# Editing an antibody against an HD domain-containing protein

An aspartate sat in a loop of the target, an HD domain-containing protein, almost next door to an arginine. Nearby helices presented tyrosine rings and more acidic side chains, and an antibody Fv was modelled across both surfaces. Every structure and binding outcome here was computed, not measured.

Target sequence: MFTLNKAALEAFVAPDYVGKDIMHGWAHIQRLLRLARQLASDYSHDPEVLELGAYFHGNIYAREDEIRRFLTETKLPAEQIERVVQAAYESQTDARPESIEGKLLHDAHLLEGGKTFMITKSLVTGTARGQSLEATLAYIENHVLGKFQCCLPESQALYAEKEAYTRDFLSELKSQL

Starting design: VH: DVQLQESGPGLVKPSQSLSLTCSVTGYSITYYHDWNWIRQFPGNKLEWMGYIKYDGKILYNPSLKNRVSITRDTSKNQFFLKLNSVTAEDTARYYCTRGNQRFDYWGQGTLVTVSA VL: DIVMTQSQKFMSTSVGDRVSITCKASQNILIYLAWYQQKPGQSPKLLIYSASERFTGVPDRFTGSGSGTDFTLTINNMKSEDLADYFCQQDEDTPYTFGAGTKLELK

Predicted starting complex, target first:
Amino acid sequence: MFTLNKAALEAFVAPDYVGKDIMHGWAHIQRLLRLARQLASDYSHDPEVLELGAYFHGNIYAREDEIRRFLTETKLPAEQIERVVQAAYESQTDARPESIEGKLLHDAHLLEGGKTFMITKSLVTGTARGQSLEATLAYIENHVLGKFQCCLPESQALYAEKEAYTRDFLSELKSQL
Amino acid sequence: DVQLQESGPGLVKPSQSLSLTCSVTGYSITYYHDWNWIRQFPGNKLEWMGYIKYDGKILYNPSLKNRVSITRDTSKNQFFLKLNSVTAEDTARYYCTRGNQRFDYWGQGTLVTVSA
Amino acid sequence: DIVMTQSQKFMSTSVGDRVSITCKASQNILIYLAWYQQKPGQSPKLLIYSASERFTGVPDRFTGSGSGTDFTLTINNMKSEDLADYFCQQDEDTPYTFGAGTKLELK
């Protein structure tokens, strides 16, 4: 039955990720999947749903019809296609996932890059958008810290450490400005 | 393109039931999202009435739980609203919508007047 | 139920103005707030979700802000086509609930 053609999958998603910065391109999806698999070690899940959900994380809103056609052509069962689509939608940081694959990908998205990446990602993104340093720091403080929550207990603990590190960083930086 | 279209009687007598159909095109009602009924009263107040999820699970606004029924026919890609024991206070424009939590597609709405 | 309050039912404005419409939740809803625009004779249209994210096709003169209990929709450089009713809606918990709306009118 199903044989995941990695070359076909990668070619299908490439337009959505190729040419993007390290925060939003191909490396981003690989980091998400790696972390989601680490988190998944203690949870019963479908590894194919997890992998496909990660690949479609960034394009589900714009390309759902194309994704469904692609998955149908790979002969993935209809029920599993629905789980992949669900996981991709639930992987967004503002989602409240109900599926285990959705929870894993959602939490991996919040935990991406460890302690330093909340700061690094915000600085790179802010600079790319022409924001001042002050505007980027205010954005982290007012729109990121304390605004999101992981679903799984281990993720919650790791995310708390990530936020604490970010708060300490911002406090130190602002005291020297 | 996802489109939703409401249909049903525009006039209903008090104590009777109102029944509405939402016909959906461009997206299967068995795909991930939720399928909602929302009504808008004279004076513009909006009220979420309930949903039927892609998997068939149902949730109703507790204020309407004893009067409201939401069902679907997946073969026709339609879902339905039934509201029992209506009064003049049920006069409103009834919308069907798609969305998990927030409502990204709306039908044009159908006016239902409850009058003797 | 979570009560959503839009304290201004009407706001008079002029083309080119910066307009701010407020919405207050009766309890902490984090970022789970959406804004809708409704023009006469039309269905509501989603403008903003998750407090600050613009829905597809929404002009960048519309911005959302806030979290917790206090939220604001801002229209920069008001245009005549922006004359409409604006509703907030919380999606933190069911039943999903709406504000009573704010109608923008010309001065």
């Amino acid at each position: 039955m199903f044989t995941l053609n990695k070359a076909a999958l990668e070619a299908f998603v490439a337009p959505d990720y190729v040419g993007k910065d390290i925060m939003h391109g191909w490396a981003h999806i690989q980091r998400l999947l790696r972390l989601a698999r680490q988190l998944a070690s203690d949870y019963s899940h479908d590894p194919e749903v997890l992998e496909l959900g990660a690949y479609f994380h960034g394009n589900i809103y714009a390309r759902e019809d194309e994704i469904r056609r692609f998955l149908t052509e790979t002969k993935l069962p209809a029920e599993q296609i629905e789980r992949v689509v669900q996981a991709a939608y639930e992987s967004q940081t503002d989602a409240r996932p109900e599926s285990i694959e959705g929870k894993l990908l959602h939490d991996a998205h919040l935990l991406e890059g460890g302690k330093t990446f909340m700061i690094t990602k915000s600085l790179v993104t802010g600079t790319a958008r022409g924001q001042s340093l002050e505007a980027t720091l205010a954005y982290i403080e007012n729109h990121v810290l304390g605004k999101f929550q992981c679903c799984l207990p281990e993720s919650q603990a790791l995310y708390a450490e990530k936020e604490a590190y970010t708060r300490d960083f911002l406090s130190e930086l602002k005291s020297q400005l | 393109d996802v489109q939703l279209q409401e249909s049903g009687p525009g006039l209903v007598k008090p104590s009777q039931s109102l029944s509405l159909t939402c016909s959906v095109t461009g997206y299967s009602i068995t795909y991930y999202h939720d399928w909602n009924w929302i009504r808008q009263f004279p004076g513009n107040k909006l009220e979420w009435m309930g949903y039927i999820k892609y998997d068939g699970k149902i949730l109703y606004n507790p204020s309407l739980k004893n009067r409201v029924s939401i069902t679907r026919d997946t073969s026709k890609n339609q879902f339905f609203l039934k509201l029992n024991s209506v009064t003049a206070e049920d006069t409103a424009r009834y919308y069907c919508t798609r969305g998990n939590q927030r409502f990204d597609y709306w039908g044009q709405g159908t006016l239902v007047t409850v009058s003797a | 139920d979570i009560v959503m309050t839009q304290s201004q039912k009407f706001m008079s404005t002029s083309v080119g103005d910066r307009v701010s419409i407020t919405c207050k939740a009766s309890q902490n809803i984090l970022i789970y707030l959406a804004w809708y625009q409704q023009k006469p004779g039309q269905s509501p249209k989603l403008l903003i979700y998750s407090a600050s994210e613009r829905f597809t096709g929404v002009p960048d003169r519309f911005t959302g802000s806030g979290s917790g209990t206090d939220f604001t929709l801002t229209i920069n450089n008001m245009k005549s086509e922006d004359l409409a009713d604006y509703f907030c809606q919380q999606d933190e918990d069911t039943p999903y609930t709406f504000g009573a709306g704010t109608k923008l009118e010309l001065k």

Binder residues carry a VH or VL prefix, and unprefixed residues are the target's. Numbering is sequential along each chain. Each trial edited the running best, initially the starting design.

## Trial 1: VH Y32W + VL S50H + VL E92W

With these edits applied, predicted binding was greatly reduced. VH Y32 had rested against Q86 and Y89 and hydrogen-bonded to E90, VL S50 had bonded to D94, and VL E92 had formed a salt bridge with R96. The bulkier replacements may have disturbed any of these contacts, but no reliable pose emerged to show which.

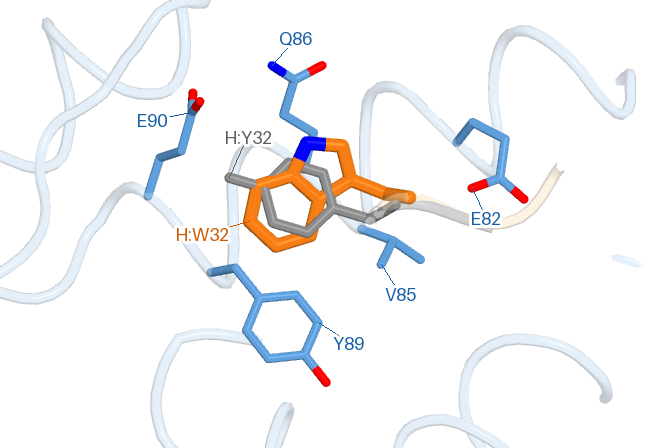
VH Y32W near Q86, Y89 and E90, with the old side chain gray, the new one orange and target residues blue. The close-ups each come from a single predicted structure, whose polar contacts are dashed; the text goes by what most predictions agree on, which may be fewer bonds.

## Trial 2: VH Y31F + VL E92D

With this pair in place, predicted binding was about the same as for the running best. VH F31 still leaned on R68 and also touched E82, suggesting the hydroxyl was dispensable. The shorter VL D92 kept both the salt bridge and the backbone hydrogen bond to R96. Neither edit was retained.

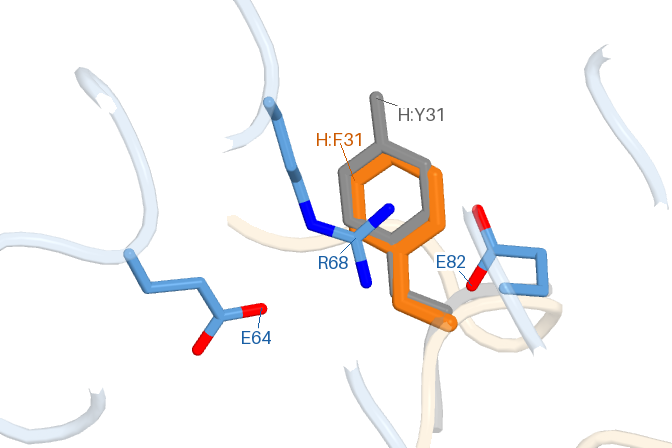
VH Y31F beside E64, R68 and E82.

## Trial 3: VH Y27G + VL E92N

The binder's modelled hold on the target was essentially unchanged. Glycine gave up VH Y27's packing and hydrogen bond with E64, while VL N92 traded the R96 salt bridge for a neutral hydrogen bond. New bonds from VH H33 to E64 and the VH Y32 backbone to E82 may have compensated. The starting design stayed.

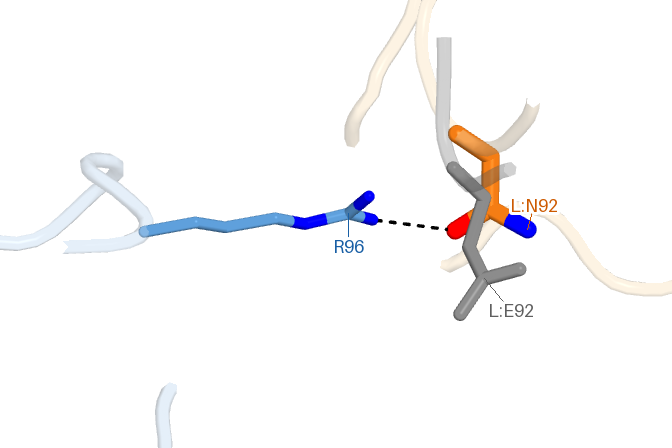
VL E92N next to R96.

## Trial 4: VL S50N + VL D91E

These edits badly hurt predicted binding. VL S50 had fitted against D94, while VL D91 only grazed R96. Longer side chains might have crowded D94 or brought negative charge too near it, though the complex was too uncertain to tell.

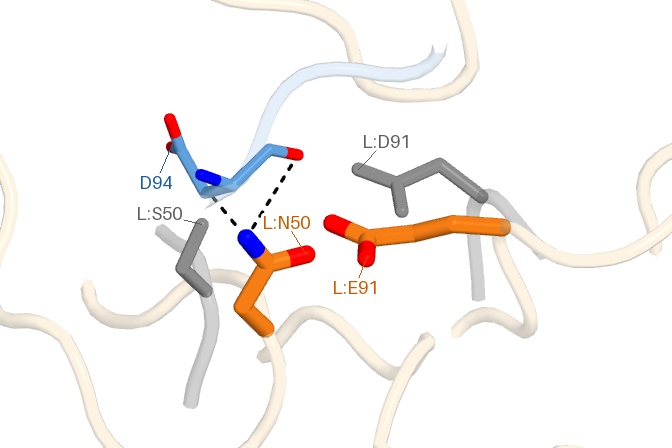
VL S50N + VL D91E around D94.

## Trial 5: VH Y32G + VL Y32F

This combination was predicted to bind far worse, with no dependable pose. Glycine removed the VH ring that covered Q86 and Y89. Phenylalanine kept the VL ring that had lain against R96, so the VH edit seemed the likelier cause.

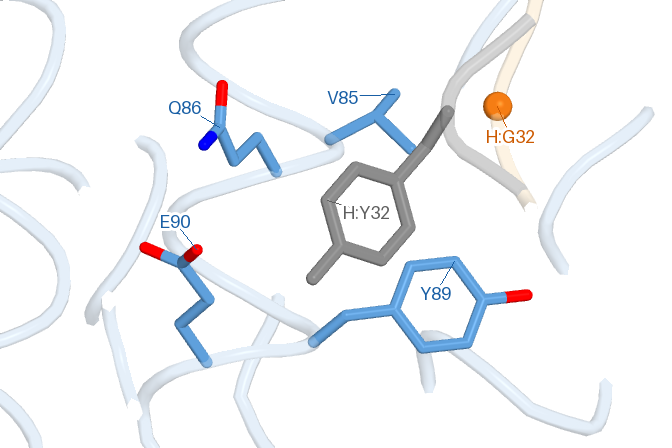
VH Y32G near Q86, Y89 and E90, overlaid on the earlier design's pose.

## Trial 6: VH Y31F + VH Y32H

The computed result was a large loss of binding, and the Fv could not be placed convincingly. VH Y31F had been tolerated in trial 2, pointing to VH Y32H. Histidine is aromatic but shorter than tyrosine, and perhaps could not both cover Y89 and reach E90.

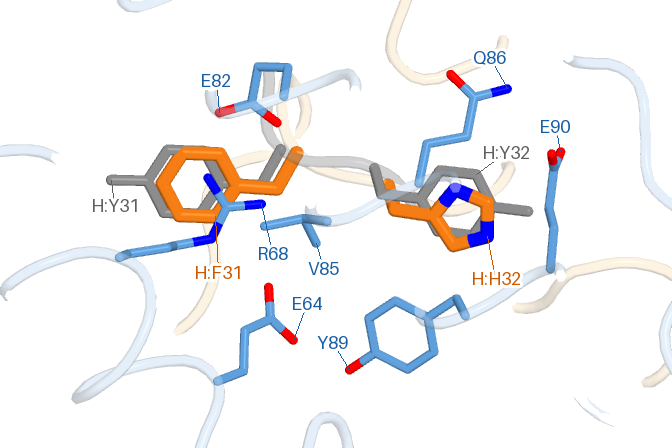
VH Y31F + VH Y32H among R68, E82, Q86, Y89 and E90.

## Trial 7: VH Y32R + VL E92Q

With these edits applied, expected binding fell sharply. Arginine could in principle pair with E90, but lacks tyrosine's aromatic ring, while glutamine removed the charge facing R96. No trustworthy pose emerged, although a neutral VL 92 had been tolerated in trial 3.

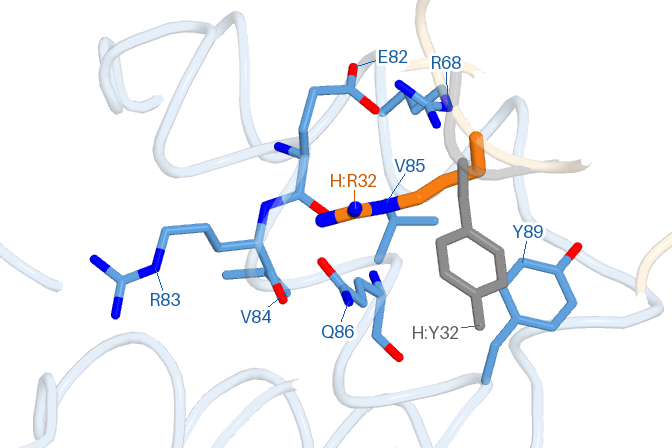
VH Y32R near E82, Q86 and Y89, superimposed on the earlier design's pose.

## Trial 8: VL I31F + VL Y32D

Predicted binding was weaker than for the running best, even though VL D32 replaced ring packing on R96 with a salt bridge. VL F31 touched G146 and K147 where isoleucine had touched K147 and F148, and VL S67 lost K147. Those losses, or an added acid near D94, may have outweighed the new charge pair.

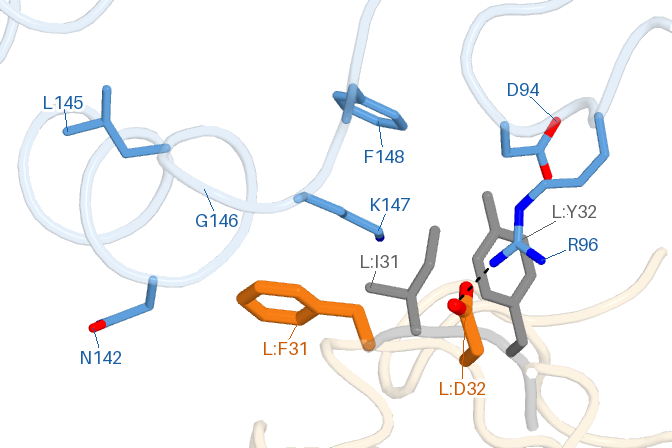
VL I31F + VL Y32D beside D94, R96, G146, K147 and F148.

## Trial 9: VH Y32R + VL Y32Q

The modelled grip loosened drastically, leaving the binder's placement unresolved. Flexible polar side chains replaced both the VH ring on Q86 and Y89 and the VL ring on R96. Either loss could have contributed.

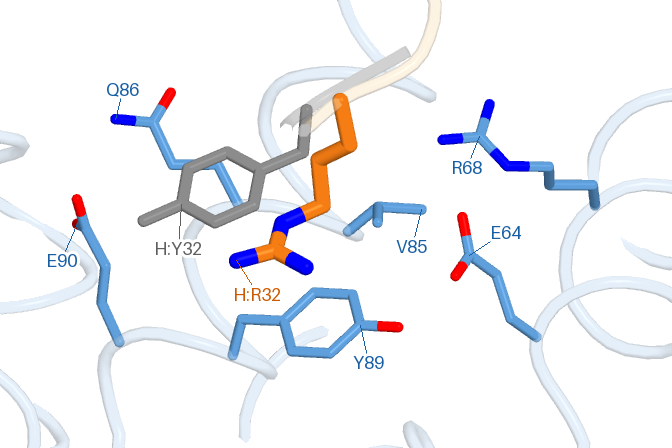
VH Y32R near Q86, Y89 and E90, shown in the earlier design's pose.

## Trial 10: VH Y32V + VH Y54T

These edits severely hurt computed binding. Both tyrosines had engaged Q86, VH Y32 by packing and VH Y54 by a hydrogen bond. Valine and threonine were plausibly too short to substitute, but there was no credible complex to inspect.

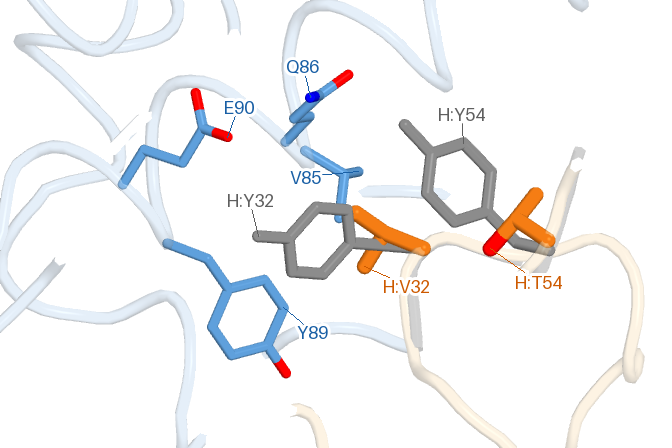
VH Y32V + VH Y54T near V85, Q86, Y89 and E90.

## Trial 11: VH Y31L + VL S50H

This pair was predicted to make the binder much worse, with no well-defined pose. Leucine replaced the ring against R68, and histidine replaced the small hydroxyl group at D94. VL S50H had also featured in trial 1, making crowding at D94 a reasonable but unproven explanation.

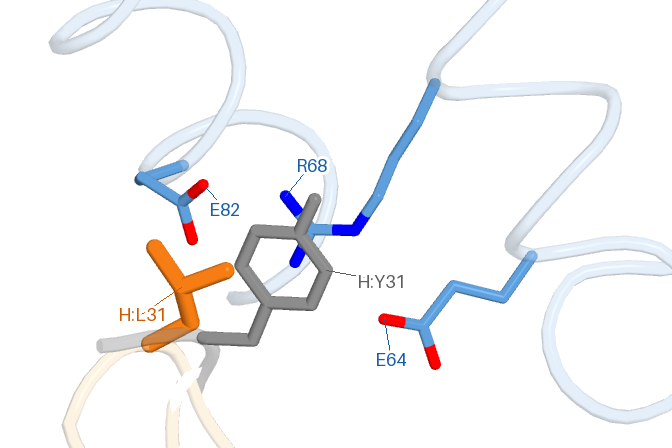
VH Y31L facing E64, R68 and E82.

## Trial 12: VH Y31S + VH R102K + VL D91Y

The computed result was a gain, and this became the running best. VL D91 had hardly touched the target, whereas VL Y91 packed against D94 and hydrogen-bonded to it. VH K102 kept arginine's salt bridge with D94 and added a bond to Y61. VH S31 exchanged packing on R68 for a bond to E82, and VL Y32 shifted its contact from R96 to D94.

Replacing an acid with a hydrogen-bond donor near D94 made chemical sense, but no edit was tested alone.

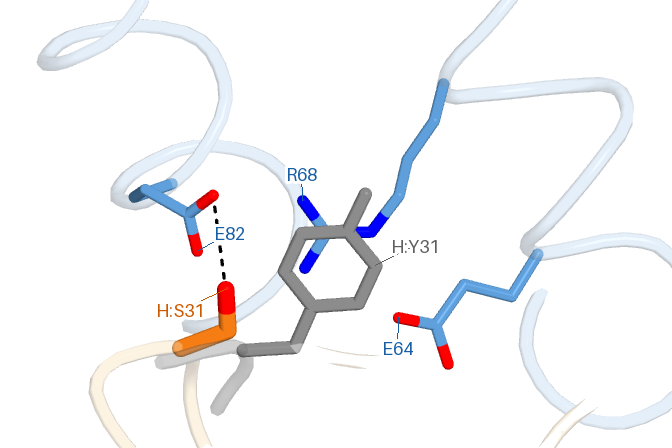
VH Y31S alongside E64, R68 and E82.

## Trial 13: VH Y32R + VH R98Q + VL S50T

With these edits applied, predicted binding was greatly reduced and the pose became unreliable. VH R98 had only brushed E64 and Y89, and threonine preserved the hydroxyl that VL S50 offered D94. Suspicion again fell on losing the VH Y32 ring. The trial 12 design remained the running best.

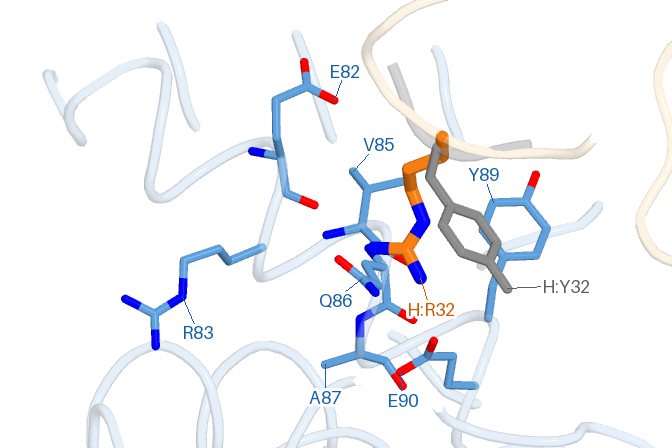
VH Y32R near Q86, Y89 and E90, laid over the earlier design's pose.

## Trial 14: VL Y32R + VL S50T

With this pair in place, predicted binding was stronger than for the running best, and both edits were carried forward. VL Y32 had packed on D94. Arginine instead hydrogen-bonded to the backbone of D94 and A95 and lay against R96, despite their like charges. VL T50 kept its bond to D94 and added packing, while VL E92 regained its salt bridge with R96.

Arginine's reach and hydrogen-bond donors appeared to suit this loop, though the two edits' contributions could not be separated.

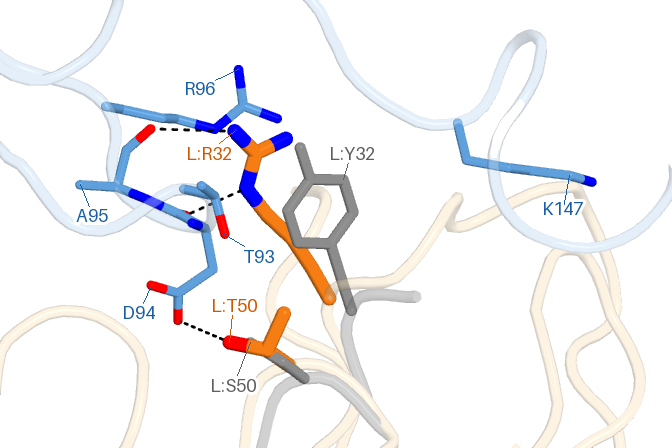
VL Y32R + VL S50T around D94, A95 and R96.

## Trial 15: VH H33L + VH D104L

The modelled hold tightened, and both edits were kept. VH L33 packed on Y89, as histidine had. VH D104 had made no lasting target contact, but leucine there settled against Y61. VH Y27 also moved its hydrogen bonds from E64 and R68 to D65. Nonpolar side chains against the target's tyrosine rings plausibly helped, although neither leucine could take sole credit.

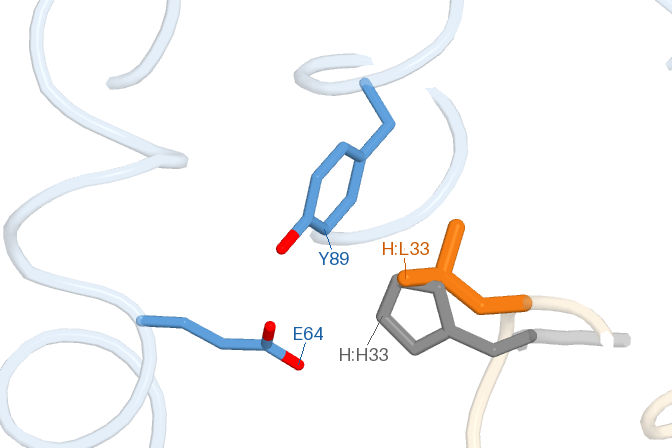
VH H33L near E64 and Y89.

## The final design

Trial 15 gave the overall best, with a confidently modelled interface and far better predicted binding than the start. It carried VH Y31S + VH H33L + VH R102K + VH D104L + VL Y32R + VL S50T + VL D91Y.

Final design: VH: DVQLQESGPGLVKPSQSLSLTCSVTGYSITSYLDWNWIRQFPGNKLEWMGYIKYDGKILYNPSLKNRVSITRDTSKNQFFLKLNSVTAEDTARYYCTRGNQKFLYWGQGTLVTVSA VL: DIVMTQSQKFMSTSVGDRVSITCKASQNILIRLAWYQQKPGQSPKLLIYTASERFTGVPDRFTGSGSGTDFTLTINNMKSEDLADYFCQQYEDTPYTFGAGTKLELK

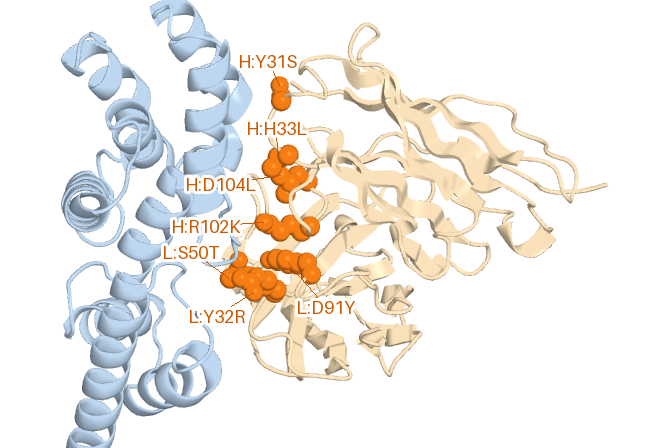
The final complex, with the target pale blue, the binder pale orange and side chains changed from the start as orange spheres.

## What this target wants

The predictions favored keeping tyrosine at VH 32, against Q86, Y89 and E90. Every variant that replaced it fared far worse, although each carried other edits too. Nearby, the best design retained VH Y54 bonded to Q86 and VH K53 paired with E98.

Around D94, the models favored hydrogen-bond donors: lysine at VH 102, tyrosine at VL 91, arginine reaching the loop backbone from VL 32, and a small serine or threonine at VL 50. Against Y89 and Y61, they favored a pair of leucines at VH 33 and VH 104. VH 27 and VL 92 appeared more forgiving.

Combinations with histidine or asparagine at VL 50, or a newly introduced acid at VL 32 or VL 91, were disfavored. The predictions pointed toward preserving the ring on the helix and surrounding D94 with donors, without crowding it or adding negative charge.